Biochemist: What surface does this minibinder cover on its target, a YwqK family antitoxin from a Flavobacteriales bacterium?

Target: MFAYDSRHKIIIGIAIMVWAAWHFFLRGPVQDHYPNGQVKRSGGQVNDLNQGLWTWYHENGRKQMEGRFDKGEREGTWLTFSTDGDTLTKAEYVDDRLNGPYVEYGPGNRVLRTLVYSNDHPVGPTGERPTPAPGPGPGPR

Starting binder: MPSEADLRIFAVNFAVNGDDGDFDLFEEASPRFRALGVEDAKRLRRRYKTAEELFDALLAYYRSQ

Predicted complex (target, then binder):
Amino acid sequence: MFAYDSRHKIIIGIAIMVWAAWHFFLRGPVQDHYPNGQVKRSGGQVNDLNQGLWTWYHENGRKQMEGRFDKGEREGTWLTFSTDGDTLTKAEYVDDRLNGPYVEYGPGNRVLRTLVYSNDHPVGPTGERPTPAPGPGPGPR
Amino acid sequence: MPSEADLRIFAVNFAVNGDDGDFDLFEEASPRFRALGVEDAKRLRRRYKTAEELFDALLAYYRSQ
């Protein structure tokens, strides 16, 4: 009798622990939809923090924004897009701060502006006129 | 608090995508927008029509903080 009751409490405790762990992992994937059925956003979570590649979409199914998180902070290359599929901005993040090139695009992916940031601050004297990177660029700015 | 470049990214997206854009995603991408409120940015977006006007308004608002 006593041993039977103790085993039931242990099994229930294990089941609760397994359910809680399973629930935690199942909450990782996030996917949502517009009323028209198109995916609105998609990405993963670890410990309720965004993690890995995340993609947001326009209602027409084309990408709106895409980038990677690390422990809920923007990390690496982040892109935004027009409803026509043109790139609008490209930015580099480290720990949710702009750190690297920022590029702004016009129609046909023509580069309109290039800035360089260090820890959210433009690089240069007063940060007003960063020098474009040398090499085979996308064309006139 | 959003950086100047984050405000510029928002303003560019508003100018090109306009009413077809879902701009709540900026708050989802960075909690720094929550510090000044995506709601204030949405209000300014409805009031100002161009990327330049919106960027200037956002920048002035955040610099007054």

Structural biologist: Its first two helices lie across strands bearing aromatic and aliphatic side chains, with charged residues alongside. All structures and binding changes here are computed, not measured.

Biochemist: Imagine a first trial with A35G/E52D, where neither original residue steadily touches the target. How would predicted affinity compare?

Structural biologist: It is computed to be comparable, so the starting design stays. Binder Gly35 makes no steady contact, while Asp52 forms salt bridges with target Arg113 and Arg129, perhaps offset by repulsion from target Glu104.

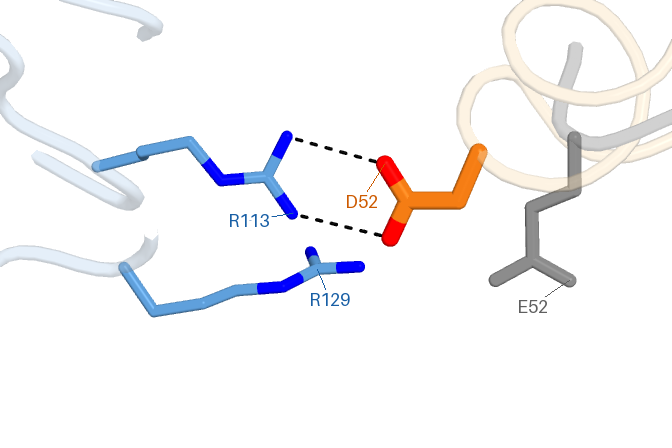
E52D with target Arg113 and Arg129, showing the old side chain gray, the new orange and target residues blue. Each close-up shows one of several predicted models, with close polar atoms joined by dashes; the description keeps to bonds found in a majority of the models.

Biochemist: Is V16A/L25T/R32A favourable? Valine touches target Leu88, leucine covers Trp56, Gln64 and Met65, and arginine bonds to Asp120 and Asp96's backbone.

Structural biologist: It looks neutral in the predictions and isn't kept. Binder Ala16 and Thr25 retain the packing, and threonine hydrogen-bonds to target Gln64, possibly helping offset arginine's lost contacts.

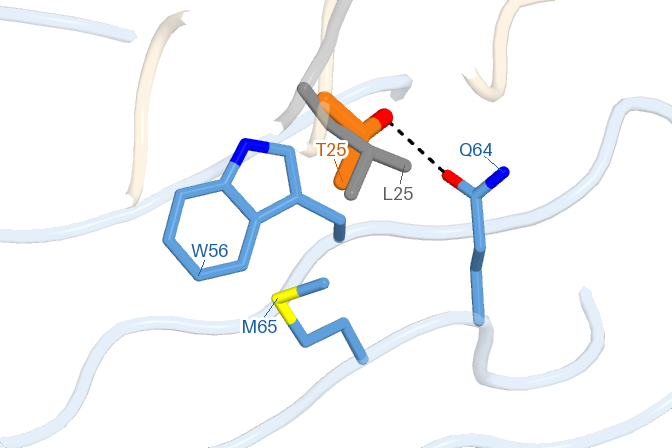
L25T with target Trp56, Gln64 and Met65.

Biochemist: Is S3I/R8K predicted to bind less well? Serine rests against target Asp120, arginine against Tyr102.

Structural biologist: Yes, computed binding weakens. Lysine keeps target Tyr102 and adds Leu115, but isoleucine finds no steady partner, which may be the cost.

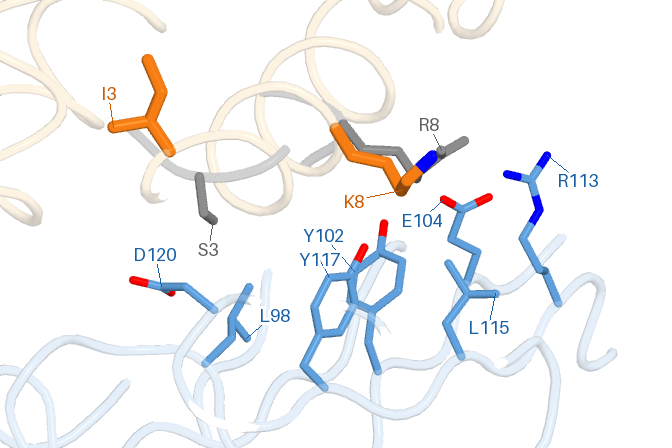
S3I/R8K with target Tyr102, Leu115 and Asp120.

Biochemist: How would R8K/E28H/P31V compare? Besides arginine's contact, glutamate bonds to target Arg41 and Trp56, and proline grazes Asp96.

Structural biologist: Lower affinity is expected. Lysine still meets target Tyr102, and valine lacks steady contacts. Histidine touches glutamate's partners without the salt bridge or hydrogen bond, a plausible loss.

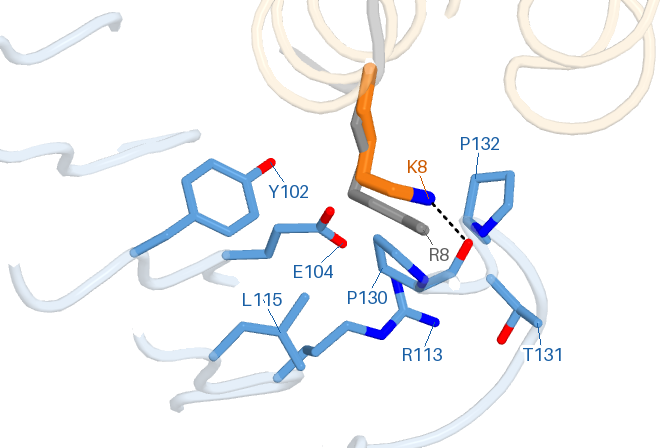
R8K with target Tyr102, Glu104 and Arg113.

Biochemist: Is S3R/I9H/E28D favourable or unfavourable? Serine meets target Asp120, isoleucine Thr89 and Tyr102, and glutamate Arg41 and Trp56.

Structural biologist: Strongly unfavourable, as modelled. Arginine pairs with target Asp120, and aspartate keeps Arg41 but loses Trp56. Histidine hydrogen-bonds to target Thr89, yet its polar ring may suit this patch poorly.

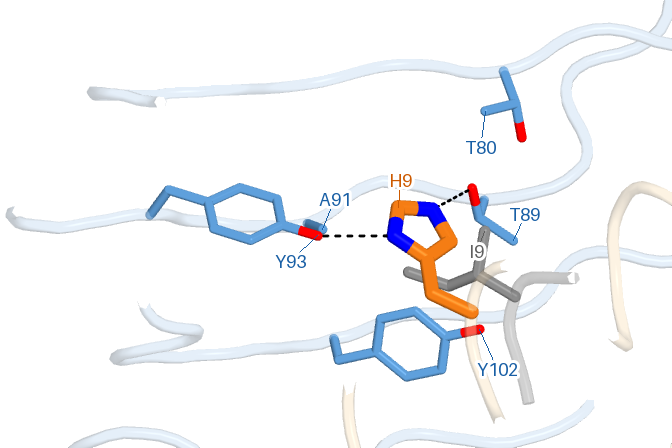
I9H with target Thr89, Tyr93 and Tyr102.

Biochemist: Does A5P/E52D weaken modelled binding? Alanine sits on target Leu98 and Tyr117, while glutamate has no steady partner.

Structural biologist: No, predicted binding improves, making this the best design so far. Proline adds target Asp120, and aspartate pairs with Arg113. Since E52D appeared in a neutral trial, proline may matter more, perhaps by stiffening the first helix's start.

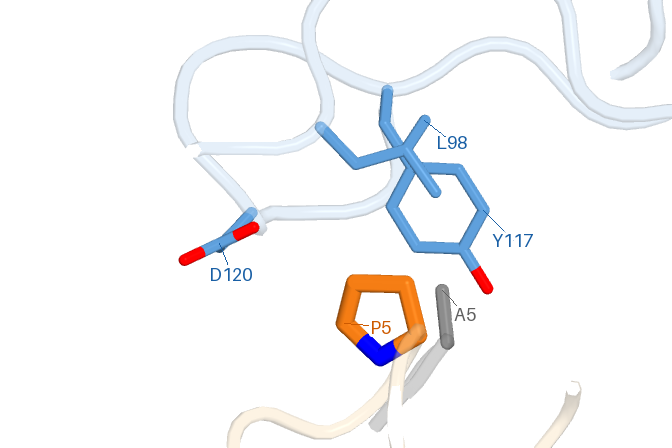
A5P with target Leu98, Tyr117 and Asp120.

Biochemist: Suppose P5I/D52L replaces that proline and the aspartate holding target Arg113. What happens to computed affinity?

Structural biologist: It is predicted to fall sharply, and the binder shifts. Isoleucine trades target Asp120 for Tyr102, and leucine loses the salt bridge. Either could contribute.

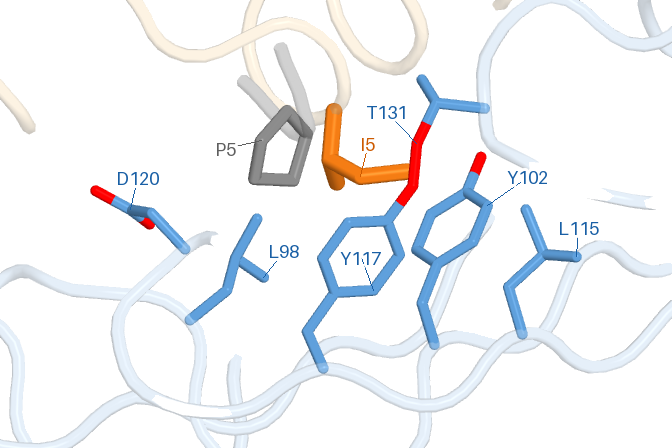
P5I with target Leu98, Tyr102 and Tyr117.

Biochemist: Is L25A/E28D favourable? In the second helix, leucine covers target Trp56, Gln64 and Met65, and glutamate holds Arg41 and Trp56.

Structural biologist: Favourable, by prediction, and both mutations carry forward. Alanine touches only target Trp56, while aspartate keeps glutamate's bonds. Shorter side chains may let the helix settle closer, as binder Asp24 now pairs with target Lys40.

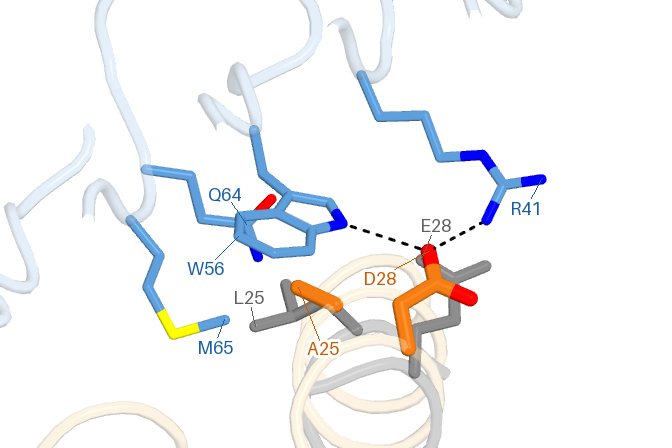
L25A/E28D with target Arg41, Trp56, Gln64 and Met65.

Biochemist: Is R8Y/I9G expected to bind less well than the best design so far? Arginine contacts target Tyr102, Leu115 and Tyr117; isoleucine contacts Thr89 and Tyr102.

Structural biologist: Yes, far less well in the predictions. Tyrosine hydrogen-bonds to target Glu104 and Arg113, and glycine's backbone to Tyr102. However, glycine removes isoleucine's packing and may loosen the helix.

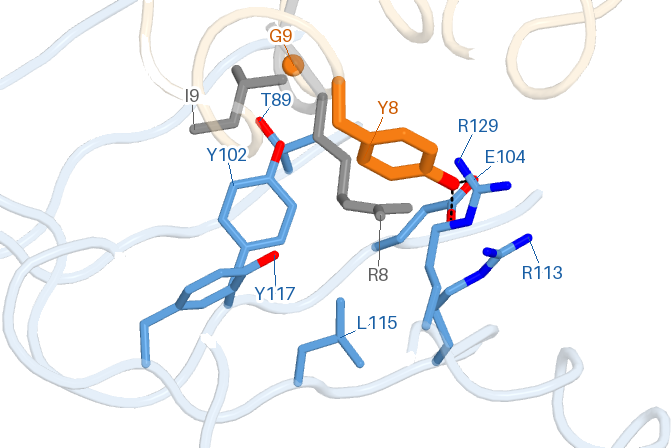
R8Y/I9G with target Thr89, Tyr102, Glu104 and Arg113.

Biochemist: Imagine P5R/V12S/A25M. Proline touches target Leu98, Tyr117 and Asp120, valine Thr89 and Glu104, and alanine Trp56. How would predicted affinity compare?

Structural biologist: It is computed to be much lower. Arginine meets target Tyr93 and Leu98, serine hydrogen-bonds to Tyr102 and Glu104, and methionine adds Gln64 and Met65. Lost packing along the binder's first helix probably outweighs these additions.

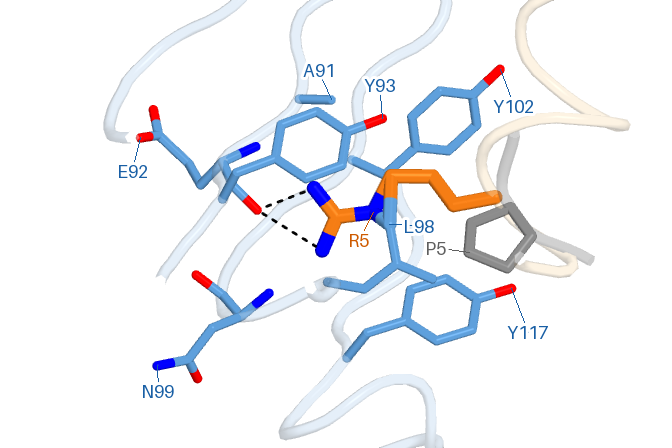
P5R with target Tyr93, Leu98 and Tyr117.

Biochemist: Does E4K/V16Y/D19E help or hurt? Glutamate hydrogen-bonds to target Tyr117, valine touches Leu88, and aspartate lies near the like-charged Glu59.

Structural biologist: It helps predicted binding and becomes the best design so far. Lysine has no steady partner. Binder Tyr16 spans target Ser82 and Leu88 and hydrogen-bonds to Asp84, while binder Glu19 bonds to target His58. Longer reach may explain the gain, though no mutation is isolated.

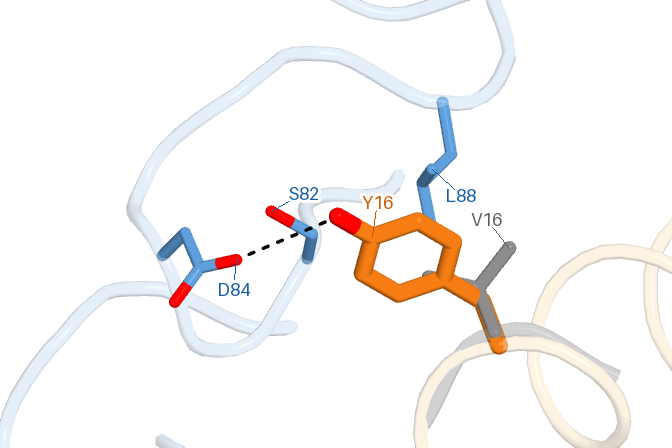
V16Y with target Ser82, Asp84 and Leu88.

Biochemist: Is P5S/D52S predicted to bind less well? It replaces proline against target Leu98, Tyr117 and Asp120, and aspartate against Arg113.

Structural biologist: Yes, as modelled. Binder Ser5 hydrogen-bonds to target Asp120, but binder Ser52 only brushes target Arg113. Losing rigidity or the salt bridge could explain it.

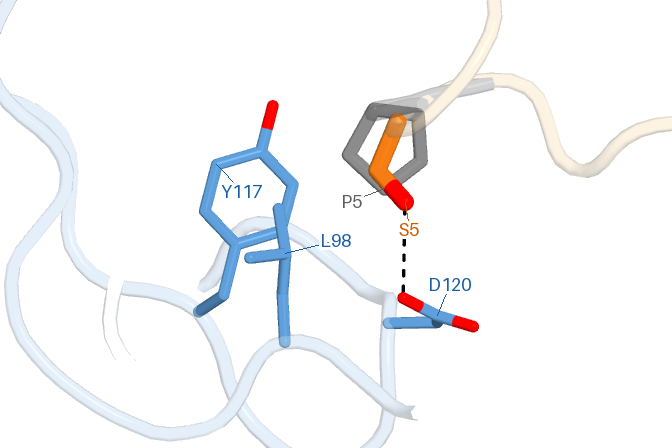
P5S with target Leu98, Tyr117 and Asp120.

Biochemist: What affinity is expected for E19Y/F26K? Glutamate bonds to target His58, and phenylalanine lies on Met65.

Structural biologist: A far lower predicted affinity, with the binder repositioned. Tyrosine loses target His58, and lysine pairs with Asp96 instead of covering Met65. That salt bridge apparently cannot replace the lost interactions.

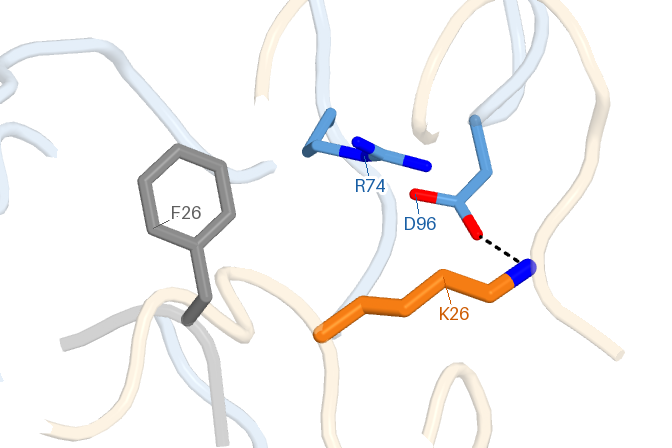
F26K with target Arg74 and Asp96, the old binder overlaid on the new pose.

Biochemist: Is D24E/A25W favourable? Aspartate pairs with target Lys40, and alanine meets Trp56.

Structural biologist: It is predicted to be very unfavourable. The salt bridge survives, and tryptophan contacts target Lys40, Trp56 and Gln64. Its bulk probably causes the accompanying shift, which costs the first helix contacts with target Thr80, Ser82 and Thr89.

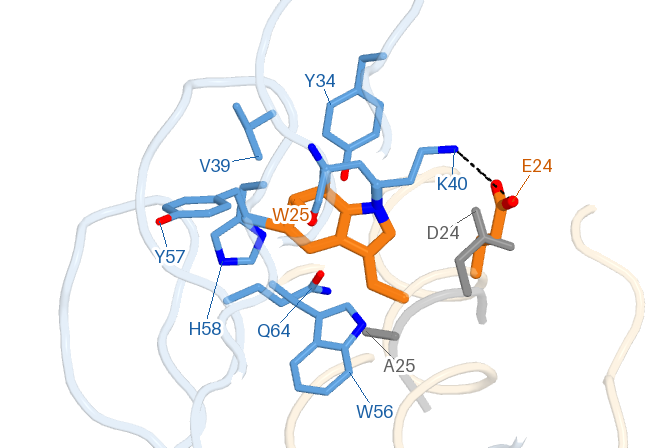
D24E/A25W with target Lys40, Trp56 and Gln64.

Biochemist: Does I9N/D24S weaken computed binding? Isoleucine covers target Thr89 and Tyr102, and aspartate holds Lys40.

Structural biologist: Yes, weaker binding is expected. Asparagine keeps those neighbours and hydrogen-bonds to target Thr89, while serine scarcely reaches Lys40. Reduced hydrophobicity and the missing charge may both matter.

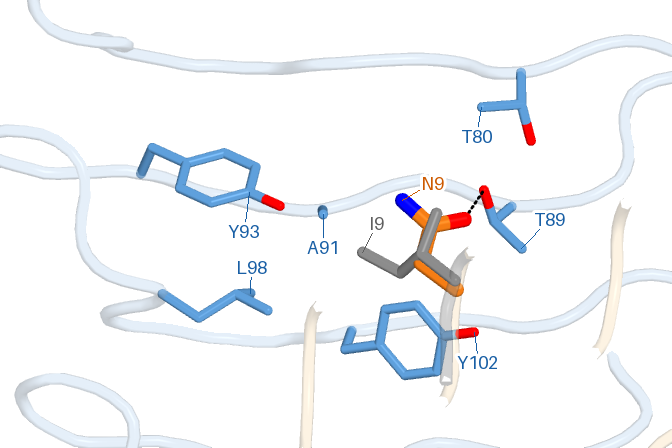
I9N with target Thr89 and Tyr102.

Biochemist: Picture N17Y/D52Y. Asparagine bonds to the backbone of target Thr83, and aspartate to Arg113. How does predicted affinity compare?

Structural biologist: Modelled affinity is much lower. Binder Tyr17 rests on target His58 and Leu88, and binder Tyr52 grazes target Ala133. The rings seem poor substitutes for those polar bonds.

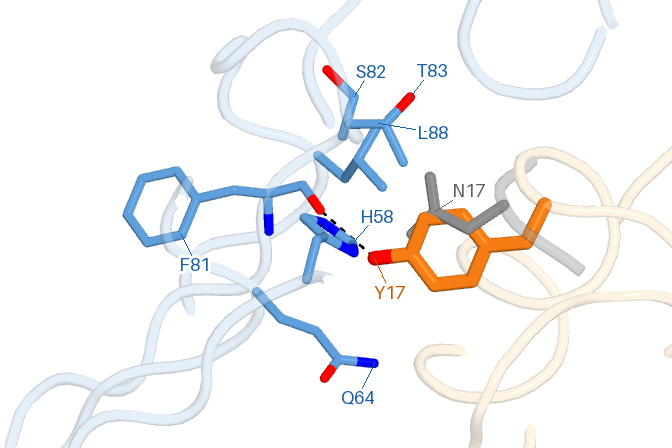
N17Y with target His58, Thr83 and Leu88.

Biochemist: Is P5A/E19D favourable? Proline touches target Leu98, Tyr117 and Asp120, and glutamate bonds to His58.

Structural biologist: Unfavourable, the predictions say. Aspartate loses target His58, probably being too short. Alanine keeps proline's partners, so those contacts don't explain any cost there.

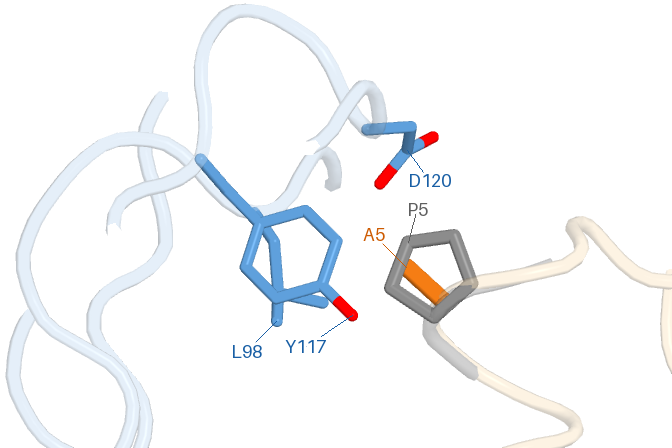
P5A with target Leu98, Tyr117 and Asp120.

Biochemist: Is P5A/D28E expected to bind less well? It replaces the same proline and the aspartate bonded to target Arg41 and Trp56.

Structural biologist: Yes, computed binding weakens. Glutamate keeps those bonds, while alanine here loses target Asp120. That fits a preference for proline, without isolating it.

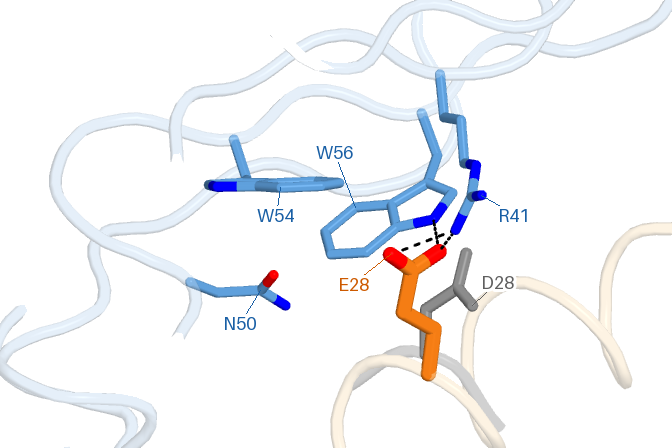
D28E with target Arg41 and Trp56.

Biochemist: How would N17K/D52N compare, changing the partners of target Thr83 and Arg113?

Structural biologist: Lower affinity is predicted. Lysine hydrogen-bonds to target His58 instead of Thr83's backbone, binder Glu19 loses that histidine, and asparagine has no steady contact. These lost bonds probably contribute.

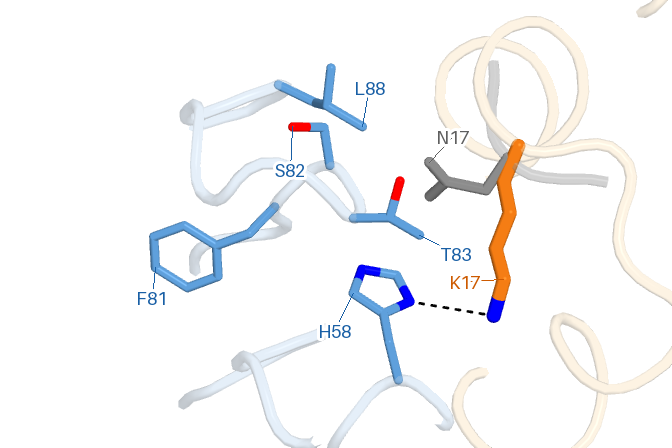
N17K with target His58 and Thr83.

Biochemist: Which design is best overall?

Structural biologist: The one carrying E4K/A5P/V16Y/D19E/L25A/E28D/E52D. It is predicted to bind far better than the start, with a confidently modelled interface.

Final binder: MPSKPDLRIFAVNFAYNGEDGDFDAFEDASPRFRALGVEDAKRLRRRYKTADELFDALLAYYRSQ

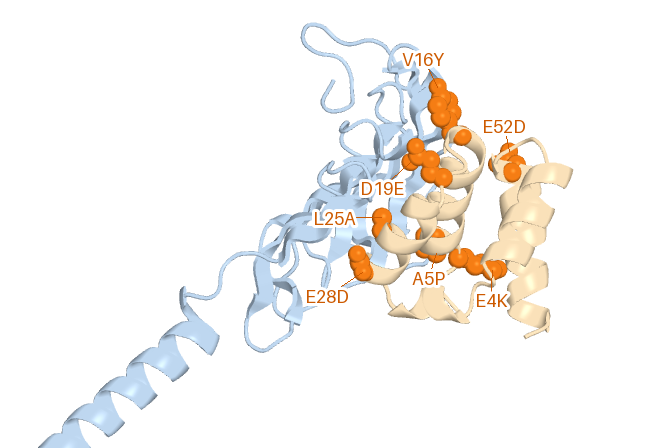
The final complex, target pale blue and binder pale orange, with mutated side chains as orange spheres.

Biochemist: What does this target want from a binder?

Structural biologist: Mutations come in groups, so individual preferences are inferred. On the binder's first helix, the predictions favor rigid Pro5, hydrophobic Ile9 and Val12, and far-reaching Tyr16. Binder Asp6, Asn13, Asn17 and Glu19 supply polar bonds to target Arg74, Thr80, Thr83 and His58, respectively.

On the binder's second helix, they favor small Ala25 against target Trp56 and aromatic Phe26 against target Met65. Aspartates at binder positions 24, 28 and 52 complement target Lys40, Arg41 and Arg113.

They disfavor polar residues or glycine at binder position 9, great bulk at 25, and removing those acidic charges. An added hydrogen bond is no assurance that lost hydrophobic packing is repaid.